Client: My target is the large-subunit ribosomal protein L7AE from Clostridium: MKDRFISFLGITKKAGKVIEGYNKCEEALKKNSCYLIIVSQETSSNTKEKFERISNNKNIPMIVAYTSKDLSYALGKEGLNIIGIKDKSMANRLLQLWNGS

My starting nanobody is: QVQLVESGGGLVQPGGSLRLSCAASGFTLQWFAMTWVRQAPGKGPEWIAVILMNGETERTDSTKGRFTISRDNAKNTLYLQMTSLKPEDTALYYCAKLASSLRPDDYAYRGPGTQVTVSS

Computed backbone of the complex, before any changes:
């Protein structure tokens, strides 16, 4: 069976609700246009802490999950380490799938 | 607007128990690292326990396992269950939202606290 989180992340991408990459995600956090940040497991400690601090100050959840390869495969794009979700209900669904695993 | 409000403190005899509550508003506390901290008169703040987003907890060794952090996500409330209280536990207790889960003494927000006094 496919991982349900990864499957729903693909659905979220098809709906046009995924933000991809460091700069776009940082901008979306600052504009309050992001409801969840997903950071790959191999992202550097400095980058993880930077995004964690912004996310905590903005009250936007952040999870550290999956390899860059898993995220990139799910989203059809190479080299992804930082993903944002710009739809509140889809972000909440991803969080529940994450928390329920 | 973010708010953290602690309650449940008071005067208690040595050996007694208390449960502290921290009601959160303005954010969903389930998705962030939360901590309890105490500050005794004339001392610096002392980290007590932390609960992470995934529900894992850690606690300081100094309380010898007598204090347990928990949360009720439906009520958006954090708890500290304290047992076998000692006079040394007398302090102002407050909850805080961490700025970083790697640094349990680095807070994004904290509440005003609730006083716990353990005395005969």
């Amino acid at each position: 069976m496919k991982d349900r989180f990864i499957s729903f992340l693909g659905i979220t991408k098809k709906a046009g609700k995924v933000i991809e990459g460091y700069n776009k995600c940082e901008e979306a956090l600052k504009k309050n246009s992001c409801y969840l940040i997903i950071v790959s497991q191999e992202t550097s400690s400095n980058t993880k802490e930077k995004f964690e601090r912004i996310s905590n100050n903005k009250n936007i959840p952040m999870i550290v999950a999956y390899t860059s390869k898993d995220l990139s495969y799910a989203l059809g794009k190479e080299g992804l380490n930082i993903i944002g979700i710009k739809d509140k209900s889809m972000a909440n669904r991803l969080l529940q799938l994450w928390n329920g695993s | 607007q973010v708010q953290l409000v602690e309650s449940g403190g008071g005067l208690v005899q040595p050996g007694g128990s208390l449960r502290l509550s921290c009601a959160a508003s303005g954010f969903t506390l389930q998705w962030f690292a939360m901590t309890w901290v105490r500050q005794a008169p004339g001392k610096g703040p002392e980290w007590i326990a932390v609960i992470l987003m995934n529900g894992e907890t850690e606690r300081t060794d100094s309380t010898k396992g007598r204090f347990t952090i928990s949360r009720d996500n439906a009520k958006n409330t954090l708890y500290l269950q304290m047992t076998s209280l000692k006079p040394e536990d007398t302090a102002l207790y407050y909850c805080a939202k961490l700025a970083s889960s790697l640094r349990p003494d680095d807070y994004a927000y904290r509440g005003p606290g609730t006083q716990v006094t353990v005395s005969s």

How does it sit, numbering each chain sequentially rather than by an antibody scheme?

Consultant: Every structure and binding change here is a computed prediction, not an observation. The binder's F27, W31 and F32 in CDR1 and M53 in CDR2 cover a largely nonpolar patch that includes target I60, P61, I63, L95 and W98. CDR3 makes hydrogen bonds and salt bridges along a polar target helix bearing E49, E52, R53, N56 and N57. This design is the first parent, the running best against which each mutant is judged.

Client: What does M53V/K97N do? Binder M53 rests against target I63 and W98, while K97 lies against target N56 and hydrogen-bonds to its backbone and to N59.

Consultant: The predicted effect is strongly negative, and no reliable pose emerges. Both new side chains are shorter and may fail to reach their partners.

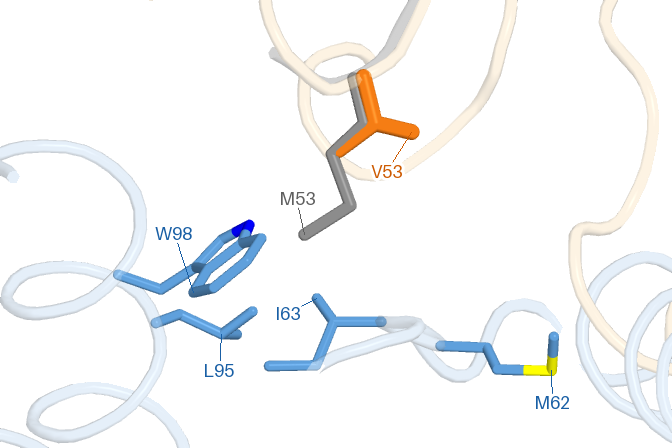
M53V is overlaid on the parent's pose near target I63 and W98, with the old side chain gray, the new one orange and target residues blue. Dashes in these pictures mark polar contacts in a single prediction; only those that persist from model to model count as bonds in the text.

Client: And K97S/A108Y? K97 bonds to target N56 and N59, and A108 only grazes target N57.

Consultant: The modelled interface deteriorates sharply, leaving the placement uncertain. Serine probably cannot span lysine's bonds, though the bulky tyrosine could also interfere.

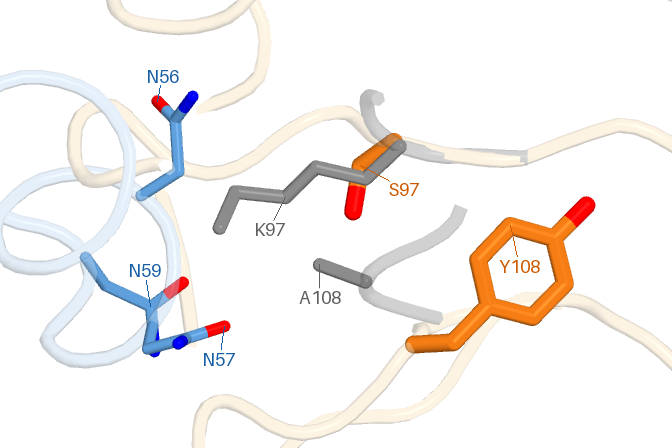
K97S/A108Y is overlaid on the parent's pose beside target N56, N57 and N59.

Client: What about F27E/A99L? F27 leans on target N59, and A99's backbone bonds to target N56.

Consultant: The predicted effect is very negative, with no trustworthy contacts to inspect. Trading an aromatic face for a charge may cost packing, but leucine's share is unknown.

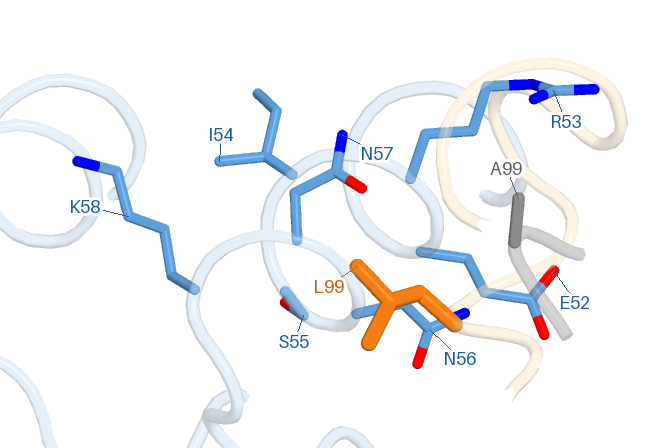
A99L is overlaid on the parent's pose near target R53, N56 and N57.

Client: How does W31Y/L98D fare? W31 covers target P61, L95 and N99, and binder L98 bonds through its backbone to target N56.

Consultant: The modelled interface deteriorates badly and has no dependable pose. Tyrosine may cover the patch less fully than tryptophan, and aspartate may be costly to shield from water.

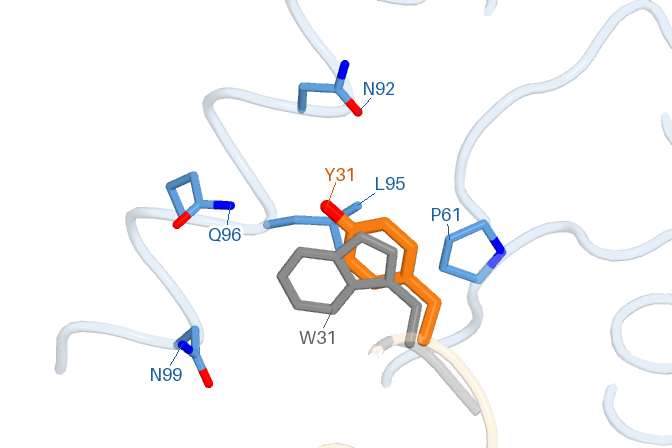
W31Y is overlaid on the parent's pose near target P61, L95 and N99.

Client: And S100R/R103T? S100 hydrogen-bonds to target E52. R103 forms a salt bridge with target E49 but sits near the like-charged target R53.

Consultant: A large negative effect is predicted, without a clear pose. Losing the bridge, or crowding serine's small site, may outweigh any relief from repulsion.

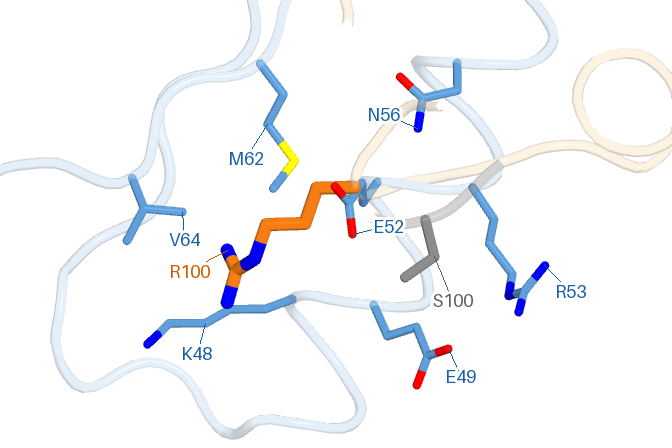
S100R is overlaid on the parent's pose among target E49, E52, R53 and N56.

Client: What happens with K97N/L98K? Both original residues bond to target N56, and K97 also to target N59.

Consultant: The modelled interface deteriorates severely, and the binder cannot be placed with confidence. Moving the lysine along by one preserves net charge, so charge alone seems insufficient.

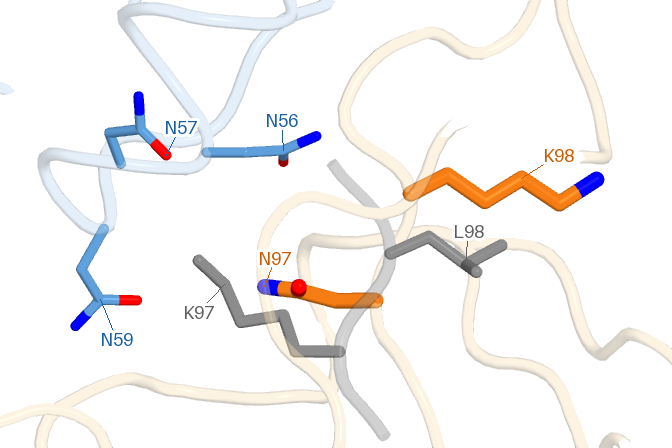
K97N/L98K is shown with target N56, N57 and N59.

Client: Consider W31Y/S101E/A108D. W31 sits on the target's P61 patch, S101 bonds to target E52 through backbone and side chain, and A108 brushes target N57.

Consultant: The predicted effect is heavily negative, with the pose unresolved. The glutamate could repel target E52, and the smaller ring could lose packing.

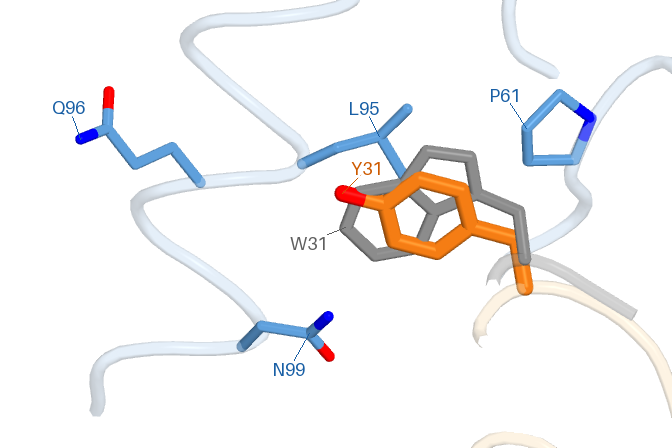
W31Y is shown with target P61, L95, Q96 and N99.

Client: What of L98V/A99M, where both original backbones bond to target N56?

Consultant: The predicted effect is about neutral, so the parent stays. Both bonds persist, plausibly because they need no particular side chain. M99 also lies against target R53, without evident benefit.

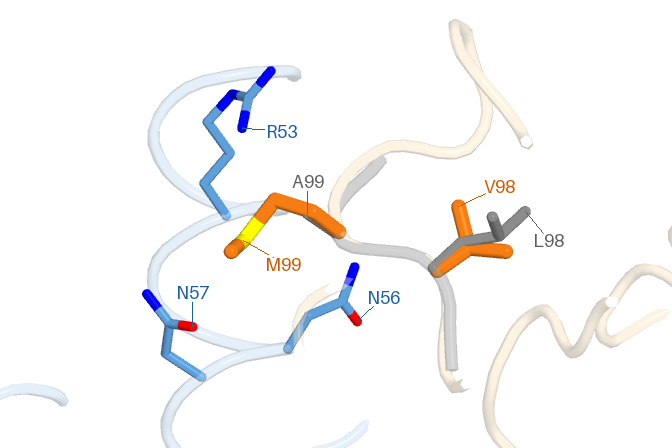
L98V/A99M is shown with target R53, N56 and N57.

Client: And L98T/S100E? Binder L98 has that backbone bond to target N56, and S100 bonds to target E52.

Consultant: The modelled interface deteriorates greatly, and no credible pose remains. Replacing a hydroxyl donor with a carboxylate beside target E52 probably turns attraction into repulsion, although threonine may contribute.

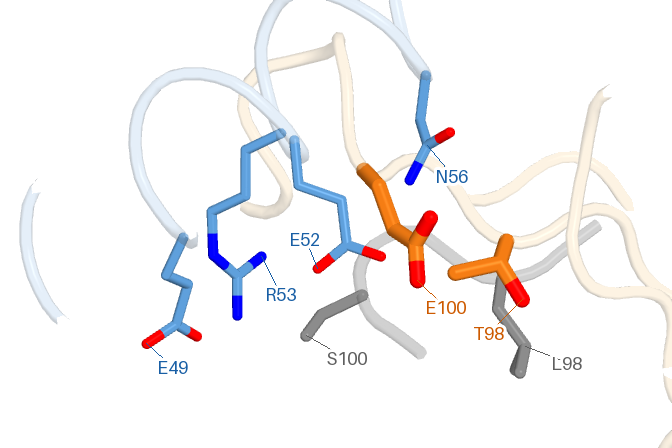
L98T/S100E is overlaid on the parent's pose near target E52, R53 and N56.

Client: How about S101A/A108D? S101 bonds to target E52, and A108 has only a glancing contact with target N57.

Consultant: The modelled interface improves, and this mutant becomes the parent. A101 keeps the backbone bond to target E52, so the hydroxyl looks dispensable. D108 hydrogen-bonds to the backbone of target N57, while binder Y109 loses its bond there and K97 loses its packing against target N56. Aspartate's longer, polar reach may help, but neither substitution is tested alone.

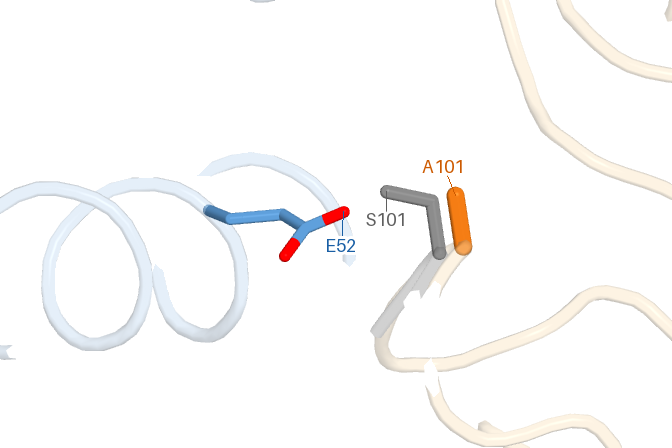
S101A is shown with target E52.

Client: What does W31Y/N54E/L102S do? W31 lies on the patch around target P61, while binder N54 and L102 have no lasting contact with the target.

Consultant: Its predicted effect is strongly negative, with no settled pose. Suspicion falls on W31Y, the only substitution that alters an established contact.

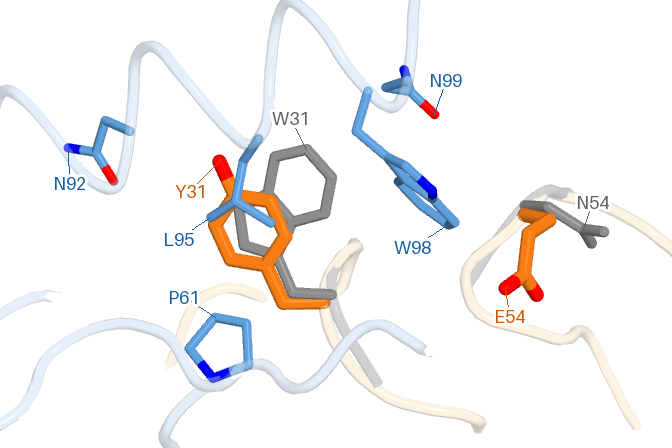
W31Y/N54E is overlaid on the parent's pose near target P61, L95 and W98.

Client: And N54E/E58K? Neither binder residue consistently touches the target.

Consultant: The modelled interface holds roughly level, and the parent is kept. E54 now rests against target W98, while binder K58 makes no stable contact. A charged side chain may gain little from touching an aromatic ring.

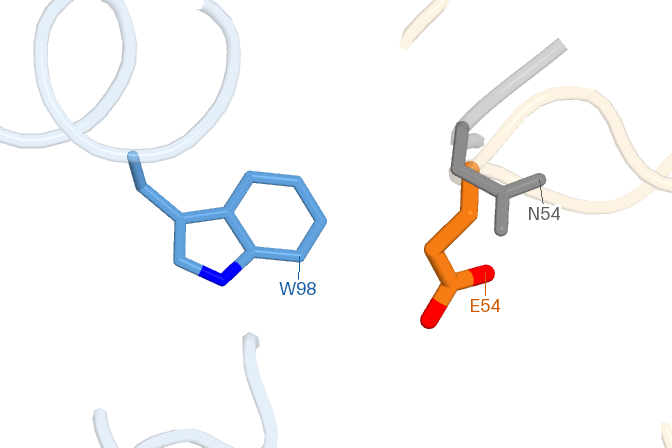
N54E is shown with target W98.

Client: What about L52K/N54E/L102S? None of these binder residues has a persistent target contact.

Consultant: The predicted effect is positive, making this the new parent. The new residues form no persistent contacts either, so contacts do not explain the gain.

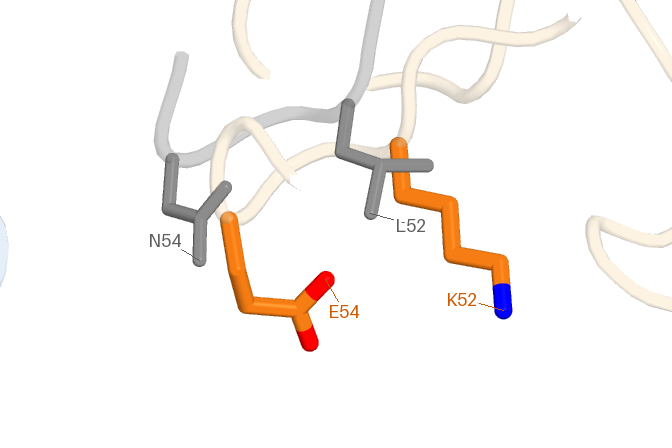
L52K/N54E is shown, with no target residue close enough to draw.

Client: How does K97N/A99L/D108Q fare? K97 bonds to target N56 and N59, A99's backbone bonds to target N56, and D108 now rests against target N57.

Consultant: The modelled interface deteriorates steeply, with no reliable placement. Losing lysine's reach would fit the earlier K97 mutants, though all of them carry other substitutions.

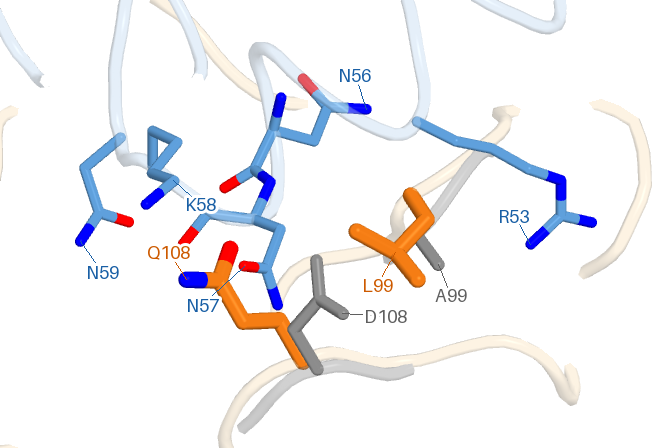
A99L/D108Q is overlaid on the parent's pose near target R53, N56 and N57.

Client: And M53V/K97L/D106E? Binder M53 contacts target I63 and W98, K97 bonds to target N56 and N59, and D106 forms a salt bridge with target R53.

Consultant: The predicted effect is very negative, and the pose is doubtful. Leucine cannot make lysine's side-chain bonds, valine may underfill its site, and the longer glutamate may misalign the bridge.

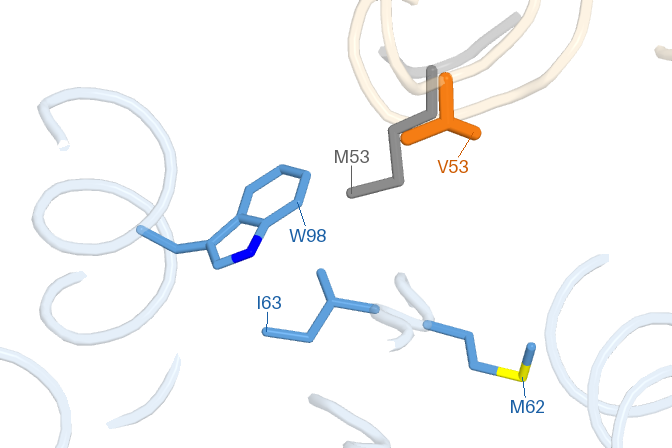
M53V is overlaid on the parent's pose beside target M62, I63 and W98.

Client: What happens with F27S/R103E? F27 lies against target N59, and R103 pairs with target E49, close to target R53.

Consultant: The modelled interface deteriorates markedly, leaving no firm pose. Glutamate might suit target R53 but would probably repel E49, and serine gives up the aromatic packing.

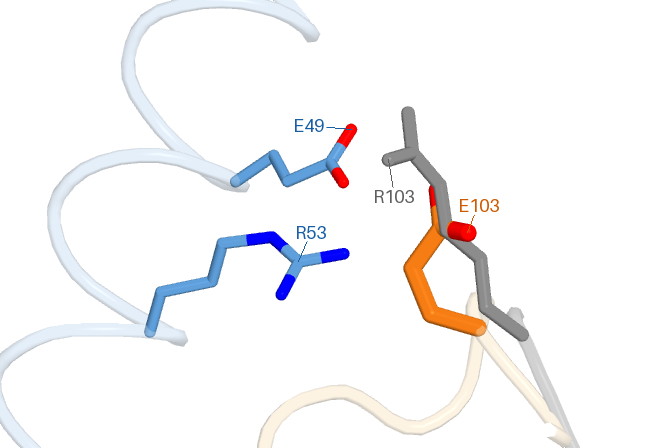
R103E is overlaid on the parent's pose near target E49 and R53.

Client: Consider F32W/A99K/D106L. F32 nestles against target N56, N59, I60 and P61, A99's backbone bonds to target N56, and D106 pairs with target R53.

Consultant: A large negative effect is predicted, with no convincing pose. Tryptophan may overfill phenylalanine's site, while removing an acid and adding lysine near target R53 probably spoils the charge match.

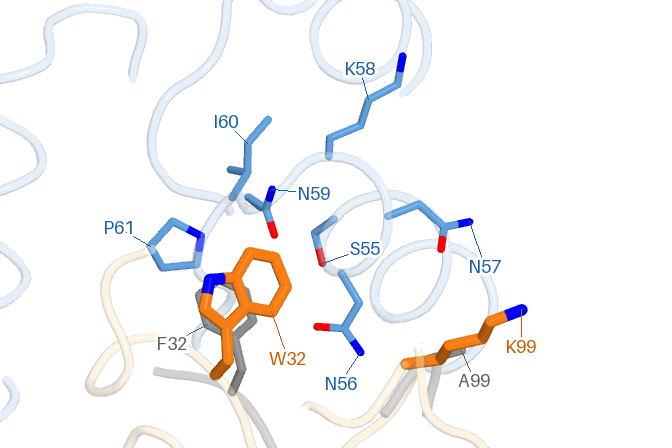
F32W/A99K is shown with target N56, N59, I60 and P61.

Client: And W31Y/S100Y? In this parent, W31 covers target P61, L95, W98 and N99, and S100 bonds to target E52.

Consultant: The modelled interface deteriorates sharply, and its geometry is uncertain. Tyrosine may be too small at binder position 31 and too large at 100.

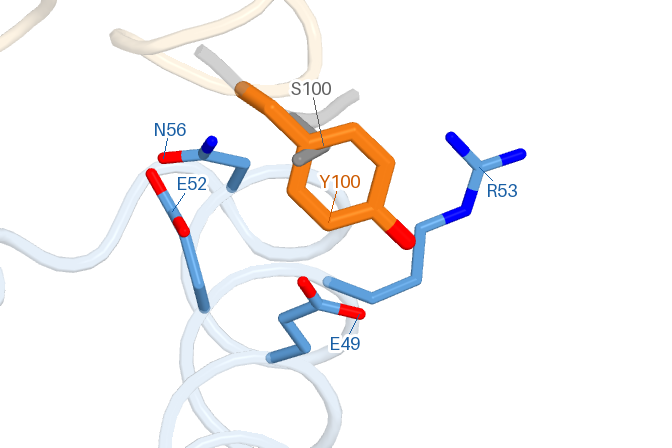
S100Y is shown with target E49, E52, R53 and N56.

Client: Which design comes out best overall?

Consultant: The one carrying L52K/N54E/S101A/L102S/A108D: QVQLVESGGGLVQPGGSLRLSCAASGFTLQWFAMTWVRQAPGKGPEWIAVIKMEGETERTDSTKGRFTISRDNAKNTLYLQMTSLKPEDTALYYCAKLASASRPDDYDYRGPGTQVTVSS

Its modelled interface improves greatly on the start, though confidence in that interface is moderate.

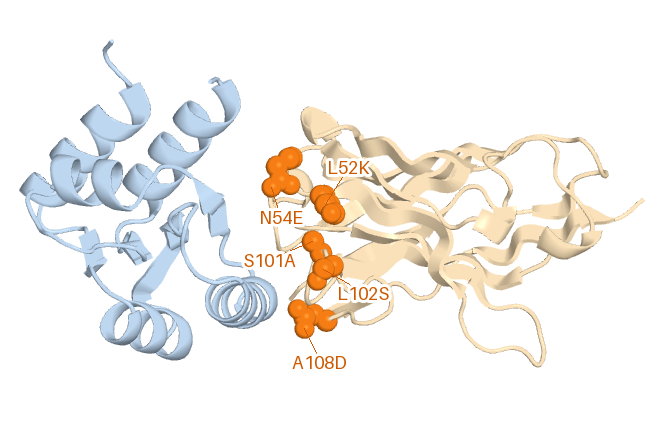
The whole final complex is shown with the target pale blue, the binder pale orange and side chains that differ from the start as orange spheres.

Client: What does this target want from a binder?

Consultant: The predictions favor nonpolar packing beside a closely matched polar CDR3. For the packing, keep binder F27 and F32 on the target loop from N59 to P61, the broad ring of W31 over target P61 and L95, and the long, flexible M53 against target I63 and W98.

In CDR3, they favor a long donor, K97, for target N56 and N59, and a small hydroxyl, S100, for target E52. Binder R103 and D106 supply opposite charges to target E49 and R53. Binder positions 99 and 101 bond through their backbones and tolerate some change, and aspartate at 108 fits beside target N57.

They disfavor shortening K97, shrinking F27, W31 or M53, enlarging F32 or S100, putting acids beside target E52, and disturbing the salt bridges. Because the substitutions come in combinations, each of these preferences remains an inference.